The target was a lipoate–protein ligase from Candidatus Thermoplasmatota.

Target sequence: MIMKIKSIYKVPDGKLLKINADIDETNDTIKDININGDFFAYPEESITELEKILQQKNFKRKDIIKIITTFIESKKVQFIGIDAESLTEAIMRCE

Starting nanobody (VHH), numbered sequentially along the chain: QVQLQESGGGLVQTGGSLRLSCKASGRTDGISAMAWSRQAPGKQREFVASIMTSDGATYYSGSVKGRFTVSRDNAKETVYLQMNDLKPEDSAVYYCAAKVRISYGSGDKWITYWGRGTQVTVSS

In silico complex, binder last:
Amino acid sequence: MIMKIKSIYKVPDGKLLKINADIDETNDTIKDININGDFFAYPEESITELEKILQQKNFKRKDIIKIITTFIESKKVQFIGIDAESLTEAIMRCE
Amino acid sequence: QVQLQESGGGLVQTGGSLRLSCKASGRTDGISAMAWSRQAPGKQREFVASIMTSDGATYYSGSVKGRFTVSRDNAKETVYLQMNDLKPEDSAVYYCAAKVRISYGSGDKWITYWGRGTQVTVSS
């Protein structure tokens, strides 16, 4: 069973985030996720790569923030107007 | 579609100043943010500065903070980068970018448009 959820989140002093996610209800994992917003990323393709990395991962705050933080550090990604905390908040606000 | 045209690049001595301009044309009503980035030979493109259209909030990289100022003229759809106290390490191609919100029946999408770039060369 797939639950389709979404959020729109204005990061304080930051950018607008719009999240769409498909959750596998049988194990509470992310089947698919789309991260949109008026932020910038360097390299530009980083957000698409993060979307793929989040696939099959637990839909749980501690897991998501760890994955995003590790991704940013290991890939030397620079997000402008958002960060690991605000991305995680936007994802966890999906309903 | 949005088109971006940078201008104002050139040669300048260390300690000098330049002002870059980026004029946006086309379907500009969806622009939510504009930014400057730069790329030196053999290096990755890096963030320089950005400005939000909604509230004018600005962001700067640590390497340019206090020396560069980004600003926007809403009436002319133009963003500026005032670069002061220039150093040789500021030499790069400077690119303008715009984040454009596109609304369709199924929801919003943000697309990034890039300009062609303008060369800034700082001599010692």
């Amino acid at each position: 069973m797939i639950m389709k959820i979404k959020s729109i989140y204005k990061v304080p002093d930051g950018k607008l985030l719009k999240i769409n996610a498909d959750i596998d209800e049988t194990n509470d994992t992310i089947k698919d996720i789309n991260i949109n917003g008026d932020f910038f990323a360097y390299p530009e393709e980083s957000i698409t790569e993060l979307e793929k990395i989040l696939q099959q991962k637990n839909f749980k705050r501690k897991d998501i923030i760890k994955i995003i933080t590790t991704f940013i550090e290991s890939k030397k990604v620079q997000f402008i107007g958002i960060d690991a905390e605000s991305l995680t908040e936007a994802i966890m606000r999906c309903e | 579609q949005v088109q971006l045209q940078e201008s104002g690049g050139g040669l300048v001595q260390t300690g000098g100043s330049l002002r870059l301009s980026c004029k946006a044309s086309g379907r500009t009503d969806g622009i939510s943010a504009m930014a400057w980035s730069r790329q030196a030979p053999g290096k990755q493109r890096e963030f320089v500065a950005s400005i939000m259209t909604s509230d004018g909030a600005t962001y700067y990289s640590g390497s340019v903070k206090g020396r560069f100022t980004v600003s926007r003229d809403n009436a002319k759809e133009t963003v500026y980068l005032q670069m002061n106290d220039l150093k040789p390490e500021d030499s790069a191609v400077y690119y303008c970018a715009a984040k454009v919100r596109i609304s369709y029946g199924s929801g919003d999408k943000w697309i990034t448009y890039w300009g062609r770039g303008t060369q800034v060369t700082v001599s010692s």

All structures and binding effects described here were inferred by computation, not observed in experiments.

## Mutant 1: S32P/A33D

The CDR1 substitutions S32P/A33D were predicted to bind more weakly than the starting nanobody, which remained the template. Binder S32 had rested against target D38, and binder A33 against target F40. Proline kept no stable contact, while the aspartate lost the F40 contact and brought its negative charge near D38. Either the lost packing or the repulsion could have been responsible.

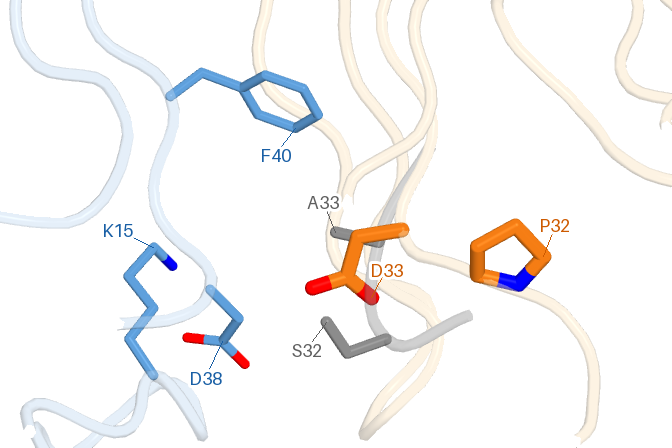
S32P/A33D near target K15, D38 and F40, with old side chains in gray, new ones in orange and target residues in blue. The close-ups each come from a single predicted structure, whose polar contacts are dashed; the discussion ignores those that don't recur across predictions.

## Mutant 2: A33Y

With A33Y alone, predicted binding was much weaker, and the template was kept. The alanine had presented only a methyl group to the ring of target F40. The tyrosine mutant could not be placed reliably on the target, so its contacts were uncertain, but the site may have had too little room for a second aromatic ring.

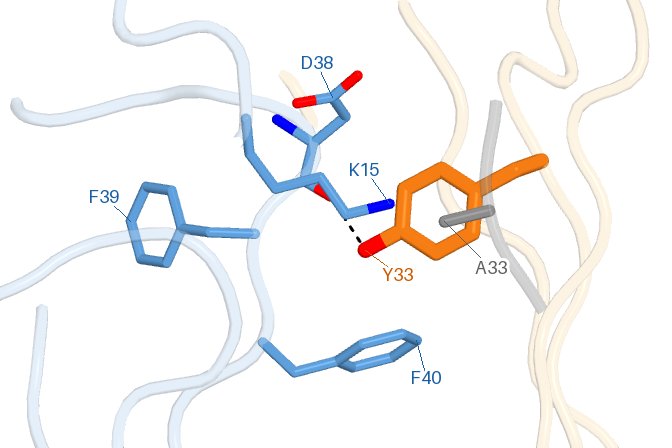
A33Y beside target K15, D38, F39 and F40.

## Mutant 3: S32N/S50R

S32N/S50R ranked far worse and was discarded. In the template, S32 of CDR1 touched target D38, and S50 of CDR2 only grazed target K15 and I80. No dependable binding mode emerged for the mutant. A long, positive arginine could have crowded this site or repelled K15, although its effect was not separated from that of the asparagine.

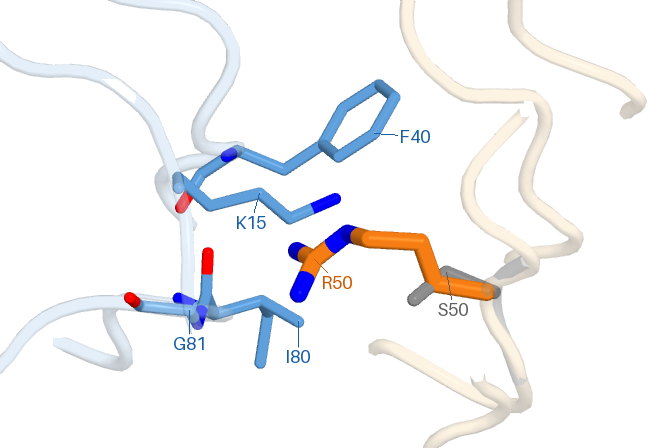
S50R, overlaid on the template's pose, with target K15, F40, I80 and G81.

## Mutant 4: M34Y/T112K

Combining M34Y in CDR1 with T112K in CDR3 weakened predicted binding, leaving the template unchanged. Both original residues lay by target F40, with T112 packed against it and M34 at the limit of contact. The mutant's placement was uncertain. Added bulk or a new charge near this hydrophobic ring might have been unfavorable, but neither substitution was tested alone.

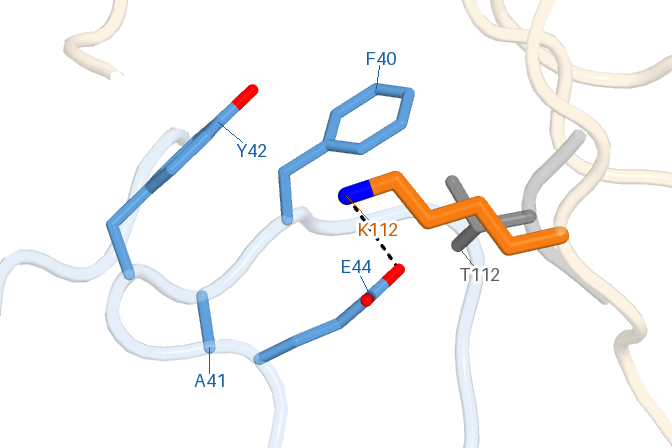
T112K next to target F40, A41, Y42 and E44.

## Mutant 5: A98S/W110F

The CDR3 mutant A98S/W110F ranked about level with the template and was not adopted. Binder W110 had covered target L16, K18, N36, G37 and D38. The smaller phenylalanine no longer reached K18, but kept the rest of this patch and formed a backbone hydrogen bond to N36. Serine at binder position 98, like alanine, hardly met target F40. Either aromatic ring therefore seemed adequate at position 110.

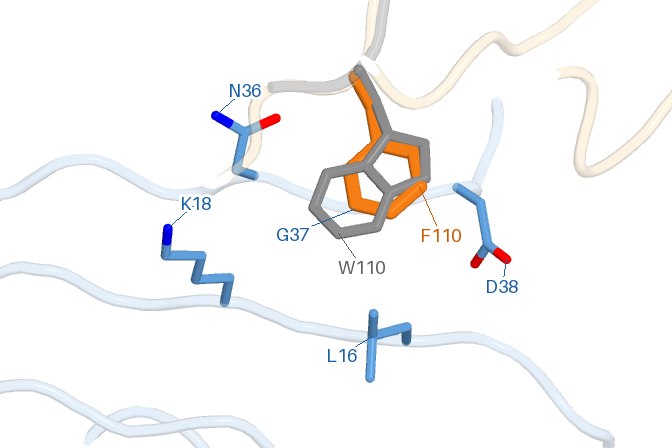
W110F against target L16, K18, N36, G37 and D38.

## Mutant 6: A57R

A57R, in CDR2, was predicted to bind more tightly and became the template. The alanine had made no lasting contact with the target, whereas the arginine packed against target D13 and hydrogen-bonded to its backbone. Elsewhere, binder D108 gained a backbone hydrogen bond to target K18. The long side chain probably helped by carrying a hydrogen-bond donor to a loop that alanine could not reach.

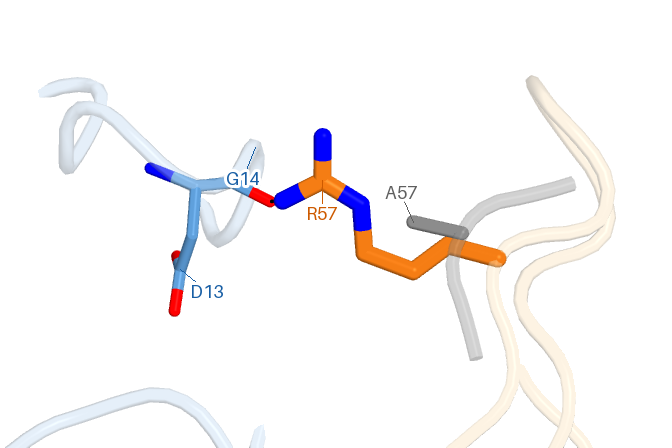
A57R alongside target D13 and G14.

## Mutant 7: M52D/Y59W

Predicted binding was stronger with the CDR2 substitutions M52D/Y59W, and both were carried forward. Binder M52 had simply packed against target K15, whereas aspartate formed a salt bridge with it. Tryptophan at binder position 59 lay on target K15, I80 and G81, as tyrosine had, but offered a broader ring. Charge pairing and fuller packing were both plausible sources of the gain, and their shares could not be distinguished.

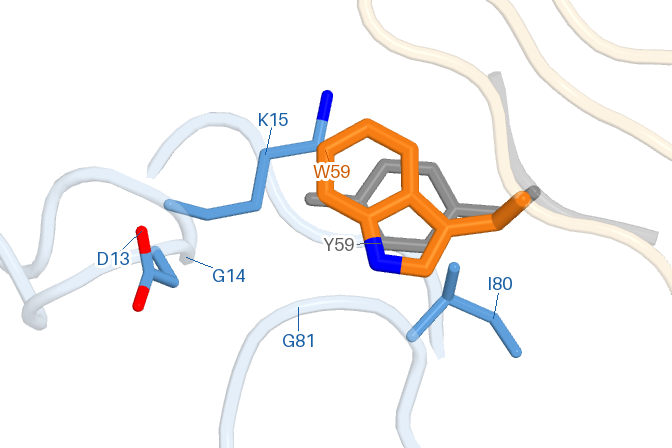
Y59W with target D13, G14, K15, I80 and G81.

## Mutant 8: G107Q

G107Q left predicted binding essentially unchanged, so glycine was retained. This CDR3 position only brushed target K18, both before and after the substitution. Glutamine can donate and accept hydrogen bonds, but it found no partner on the target, which suggested that the position was peripheral to the interface.

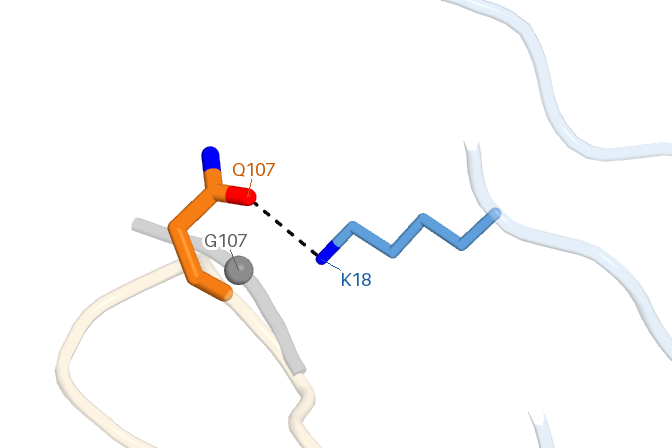
G107Q in the vicinity of target K18.

## Mutant 9: A35R

The CDR1 substitution A35R ranked far worse than the template and was dropped. Binder A35 had packed against target F40, and with arginine in its place the complex had no well-defined arrangement. A site suited to a methyl group probably could not accommodate a long, charged side chain without pushing the two surfaces apart.

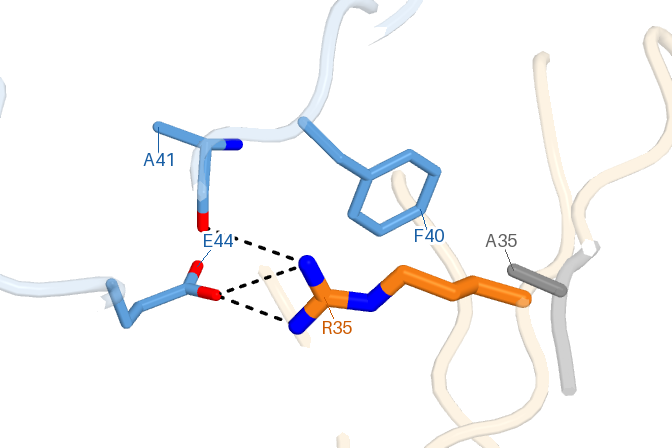
A35R near target F40, A41 and E44.

## Mutant 10: G105P/K109Y

With G105P/K109Y in CDR3, the nanobody was predicted to bind more tightly, and this mutant became the template. Binder K109 had scarcely reached target N36, whereas tyrosine packed against it, as a flat ring can against an amide. Position 105 made no consistent target contact as either glycine or proline, so any benefit there would have been indirect, perhaps from a stiffer loop. The gain came even though binder D52 now lay near the like-charged target D38, and it could not be assigned to either substitution alone.

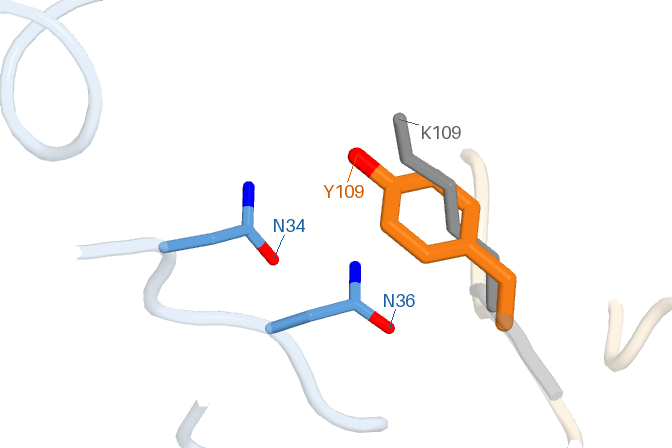
K109Y beside target N34 and N36.

## Mutant 11: A97S/A98Y

A97S/A98Y, at the base of CDR3, made no appreciable difference to predicted binding and was not kept. Both alanines had been marginal neighbors of target F40. The serine only skirted target F40 and Y42, and the tyrosine made no stable target contact.

In the binder's framework, Q44 gained packing on target P43 and F47 a backbone hydrogen bond to target Q78. Meanwhile, binder R57 lost its packing on target D13, and binder W59 that on target G81. These changes may have offset one another.

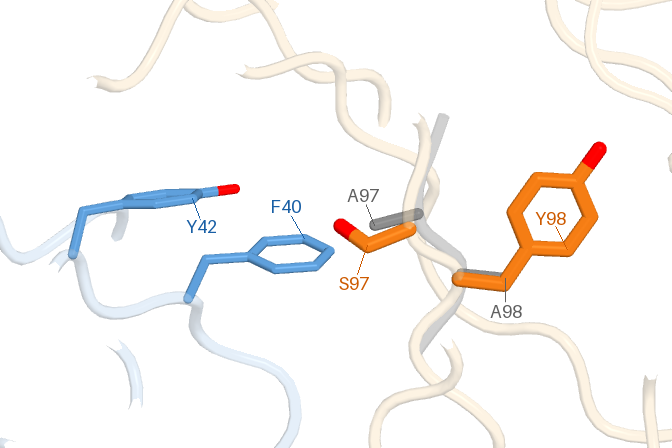
A97S/A98Y with target F40 and Y42.

## Mutant 12: K99N/G107V

The CDR3 mutant K99N/G107V ranked worse, and the template stood. Binder K99 had packed on target D38 and F40 while hydrogen-bonding to the backbone of target F39. Asparagine kept the F40 contact and bonded to the backbone of both D38 and F39, but no longer packed on D38. Valine at binder position 107 remained as remote from target K18 as glycine had been.

Binder W110 also lost its packing on target K18 and N36, and new framework contacts with target Y42, P43 and Q78 did not make up the deficit. Lysine's length and positive charge may have suited the acidic D38 region better, although the valine could also have altered the loop.

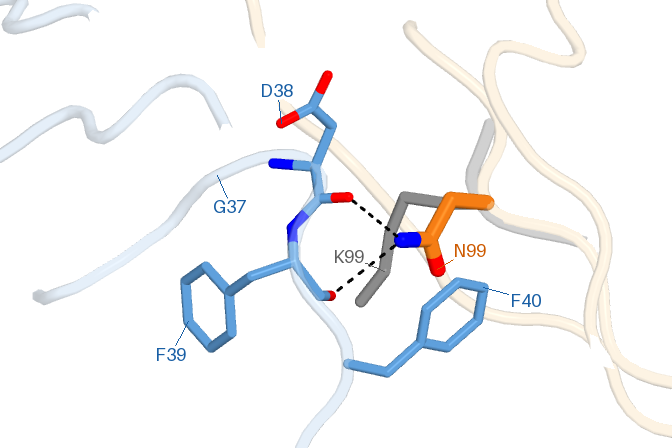
K99N against target G37, D38, F39 and F40.

## Mutant 13: A35V

Predicted binding was weaker with A35V, which was not carried forward. Valine still packed on target F40, as alanine had, but binder W59 lost contact with target G81. The branched side chain may have nudged the nanobody out of position. Together with A35R, this suggested that binder position 35 had little spare room, even for a nonpolar group.

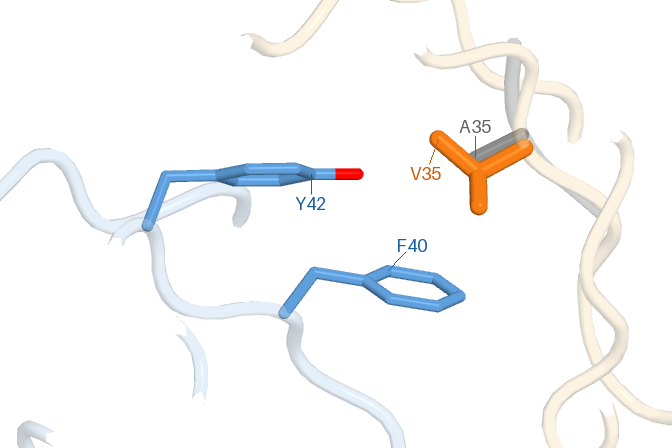
A35V next to target F40 and Y42.

## Mutant 14: S50D

S50D, in CDR2, was predicted to bind about as tightly as the template, which was retained. The serine had only grazed target I80, whereas aspartate formed a salt bridge with target K15 and packed on target F40 and I80. However, binder D52 lost its own salt bridge to K15, so the charge pair was relocated rather than added. Binder A97 gained contact with F40 while binder A33 lost it, and binder W114 stopped packing on target Y42. One acidic partner for K15 appeared sufficient.

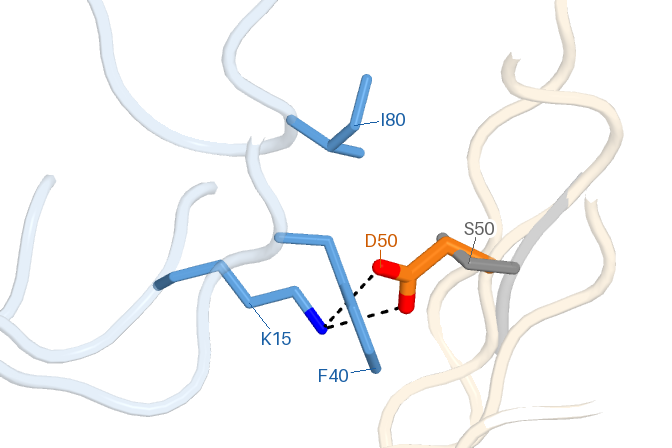
S50D among target K15, F40 and I80.

## Mutant 15: A33R

A33R was predicted to bind far more weakly and was set aside. Where alanine had touched only target F40, arginine packed on target K15, D38 and F40 and formed a salt bridge with D38. It also placed a positive charge close to K15, and binder W59 lost its packing on target I80 and G81.

Binder S32 gained a hydrogen bond to D38, framework contacts with target Y42 and P43 appeared, and binder D52 was no longer close to D38. These apparent benefits were probably outweighed by crowding and repulsion near K15.

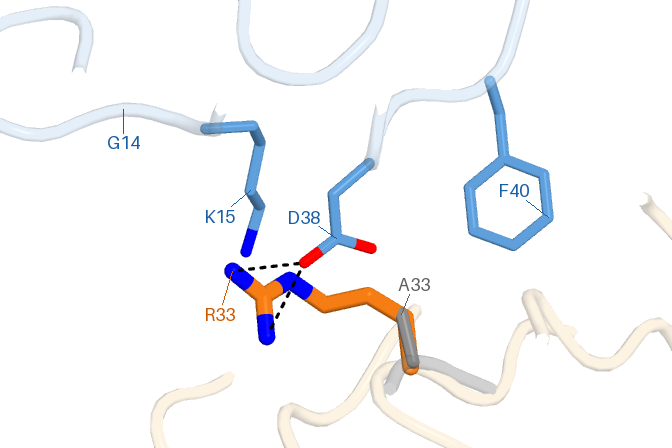
A33R with target G14, K15, D38 and F40.

## Mutant 16: K99F/W110K

For K99F/W110K in CDR3, predicted binding was much weaker, and the template was unchanged. Binder K99 had bonded to the backbone of target F39, and binder W110 had spanned target L16, K18 and N36 through D38. The mutant gave no trustworthy model of the complex. Phenylalanine lacks lysine's hydrogen-bond donor, while lysine at position 110 removed the aromatic surface and may have repelled target K18. Either change could have been damaging.

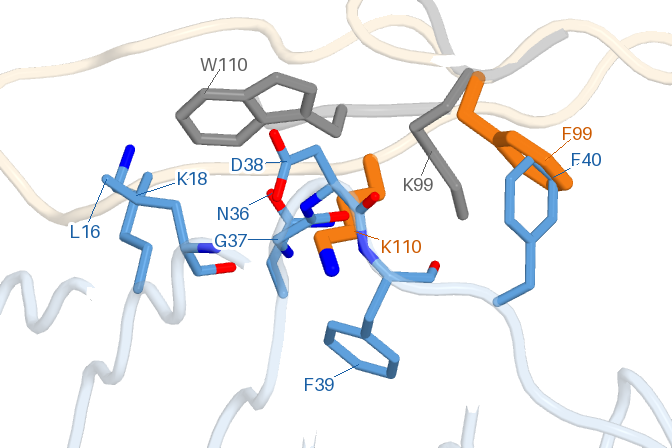
K99F/W110K, overlaid on the template's pose, with target L16, K18, N36, G37, D38, F39 and F40.

## Mutant 17: A33Y

Introduced into the current template, A33Y again ranked far worse and was not adopted. This time its contacts could be described: beyond alanine's contact with target F40, the tyrosine packed on target K15 and D38 and hydrogen-bonded to K15.

However, binder R57 lost its hydrogen bond to target D13, and binder W59 its packing on K15. New framework contacts with target P43, K76 and Q78, and the separation of binder D52 from D38, did not compensate. As with arginine, a large residue at position 33 seemed to win local contacts by displacing CDR2.

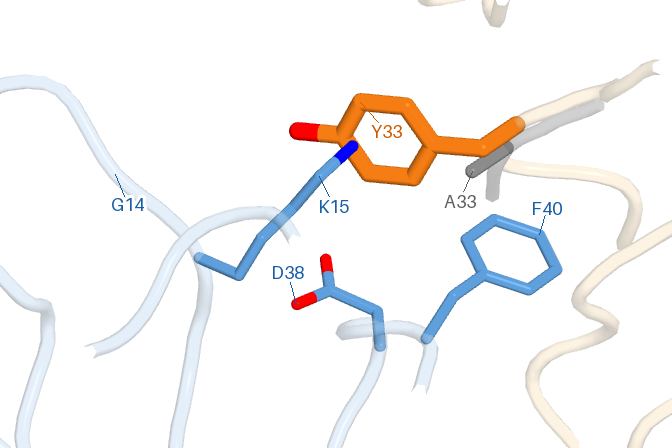
A33Y beside target G14, K15, D38 and F40.

## Mutant 18: D52M/Y109K

D52M/Y109K, which restored two starting residues, was predicted to bind much more weakly, so the template was kept. Methionine at binder position 52 escaped the like-charge contact with target D38, but replaced the salt bridge to target K15 with simple packing. Lysine at binder position 109 gave up the tyrosine's packing on target N36. Because binder W59 and P105 were still present, at least one of D52 and Y109 appeared important in its own right.

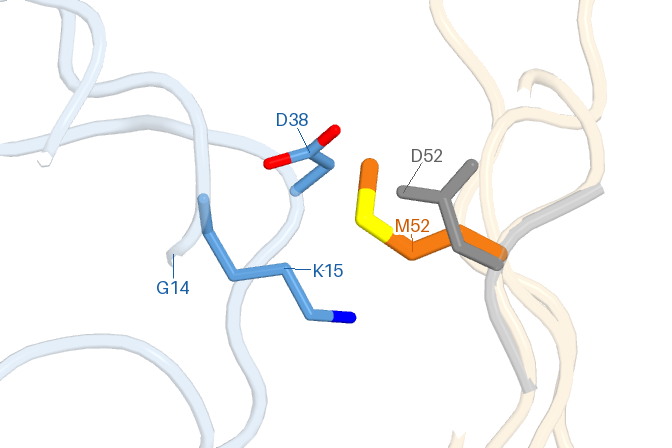
D52M near target G14, K15 and D38.

## Final design and target preferences

The best design was mutant 10, which carried M52D/A57R/Y59W/G105P/K109Y. It ranked far better than the starting nanobody, and its interface was predicted with confidence.

Final sequence: QVQLQESGGGLVQTGGSLRLSCKASGRTDGISAMAWSRQAPGKQREFVASIDTSDGRTWYSGSVKGRFTVSRDNAKETVYLQMNDLKPEDSAVYYCAAKVRISYPSGDYWITYWGRGTQVTVSS

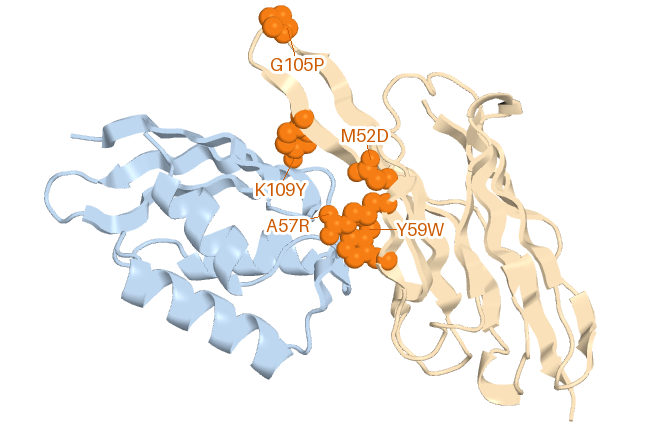
The whole final complex, with the target in pale blue, the binder in pale orange and side chains that differ from the start as orange spheres.

The predictions favored small residues around target F40, specifically alanine at binder positions 33 and 35. Lysine was preferred at binder position 99, where it lay along target D38 and F40 and bonded to the F39 backbone. Framework residues S37, F47 and W114 packed around target Y42, with F47 also reaching target Q78 and I80 and W114 bonding to target E44, although these positions were never varied.

In CDR2, the favored combination was arginine at position 57 for the backbone of target D13, an acidic residue at 52 for target K15, and a broad aromatic ring at 59 over target K15, I80 and G81. In CDR3, it was an aromatic residue at 110 across the target's L16 and N36–D38 patch, with tyrosine at 109 against N36. Proline at 105 accompanied that tyrosine without a steady contact of its own.

Above all, the predictions argued against added bulk at binder positions 33 and 35, even when it created new contacts. They also disfavored mutants that put positive charge beside target K15, removed the ring at binder position 110, or gave up both the K15 salt bridge and the tyrosine on N36. A second acid near K15 and a polar side chain at binder position 107 brought no predicted benefit.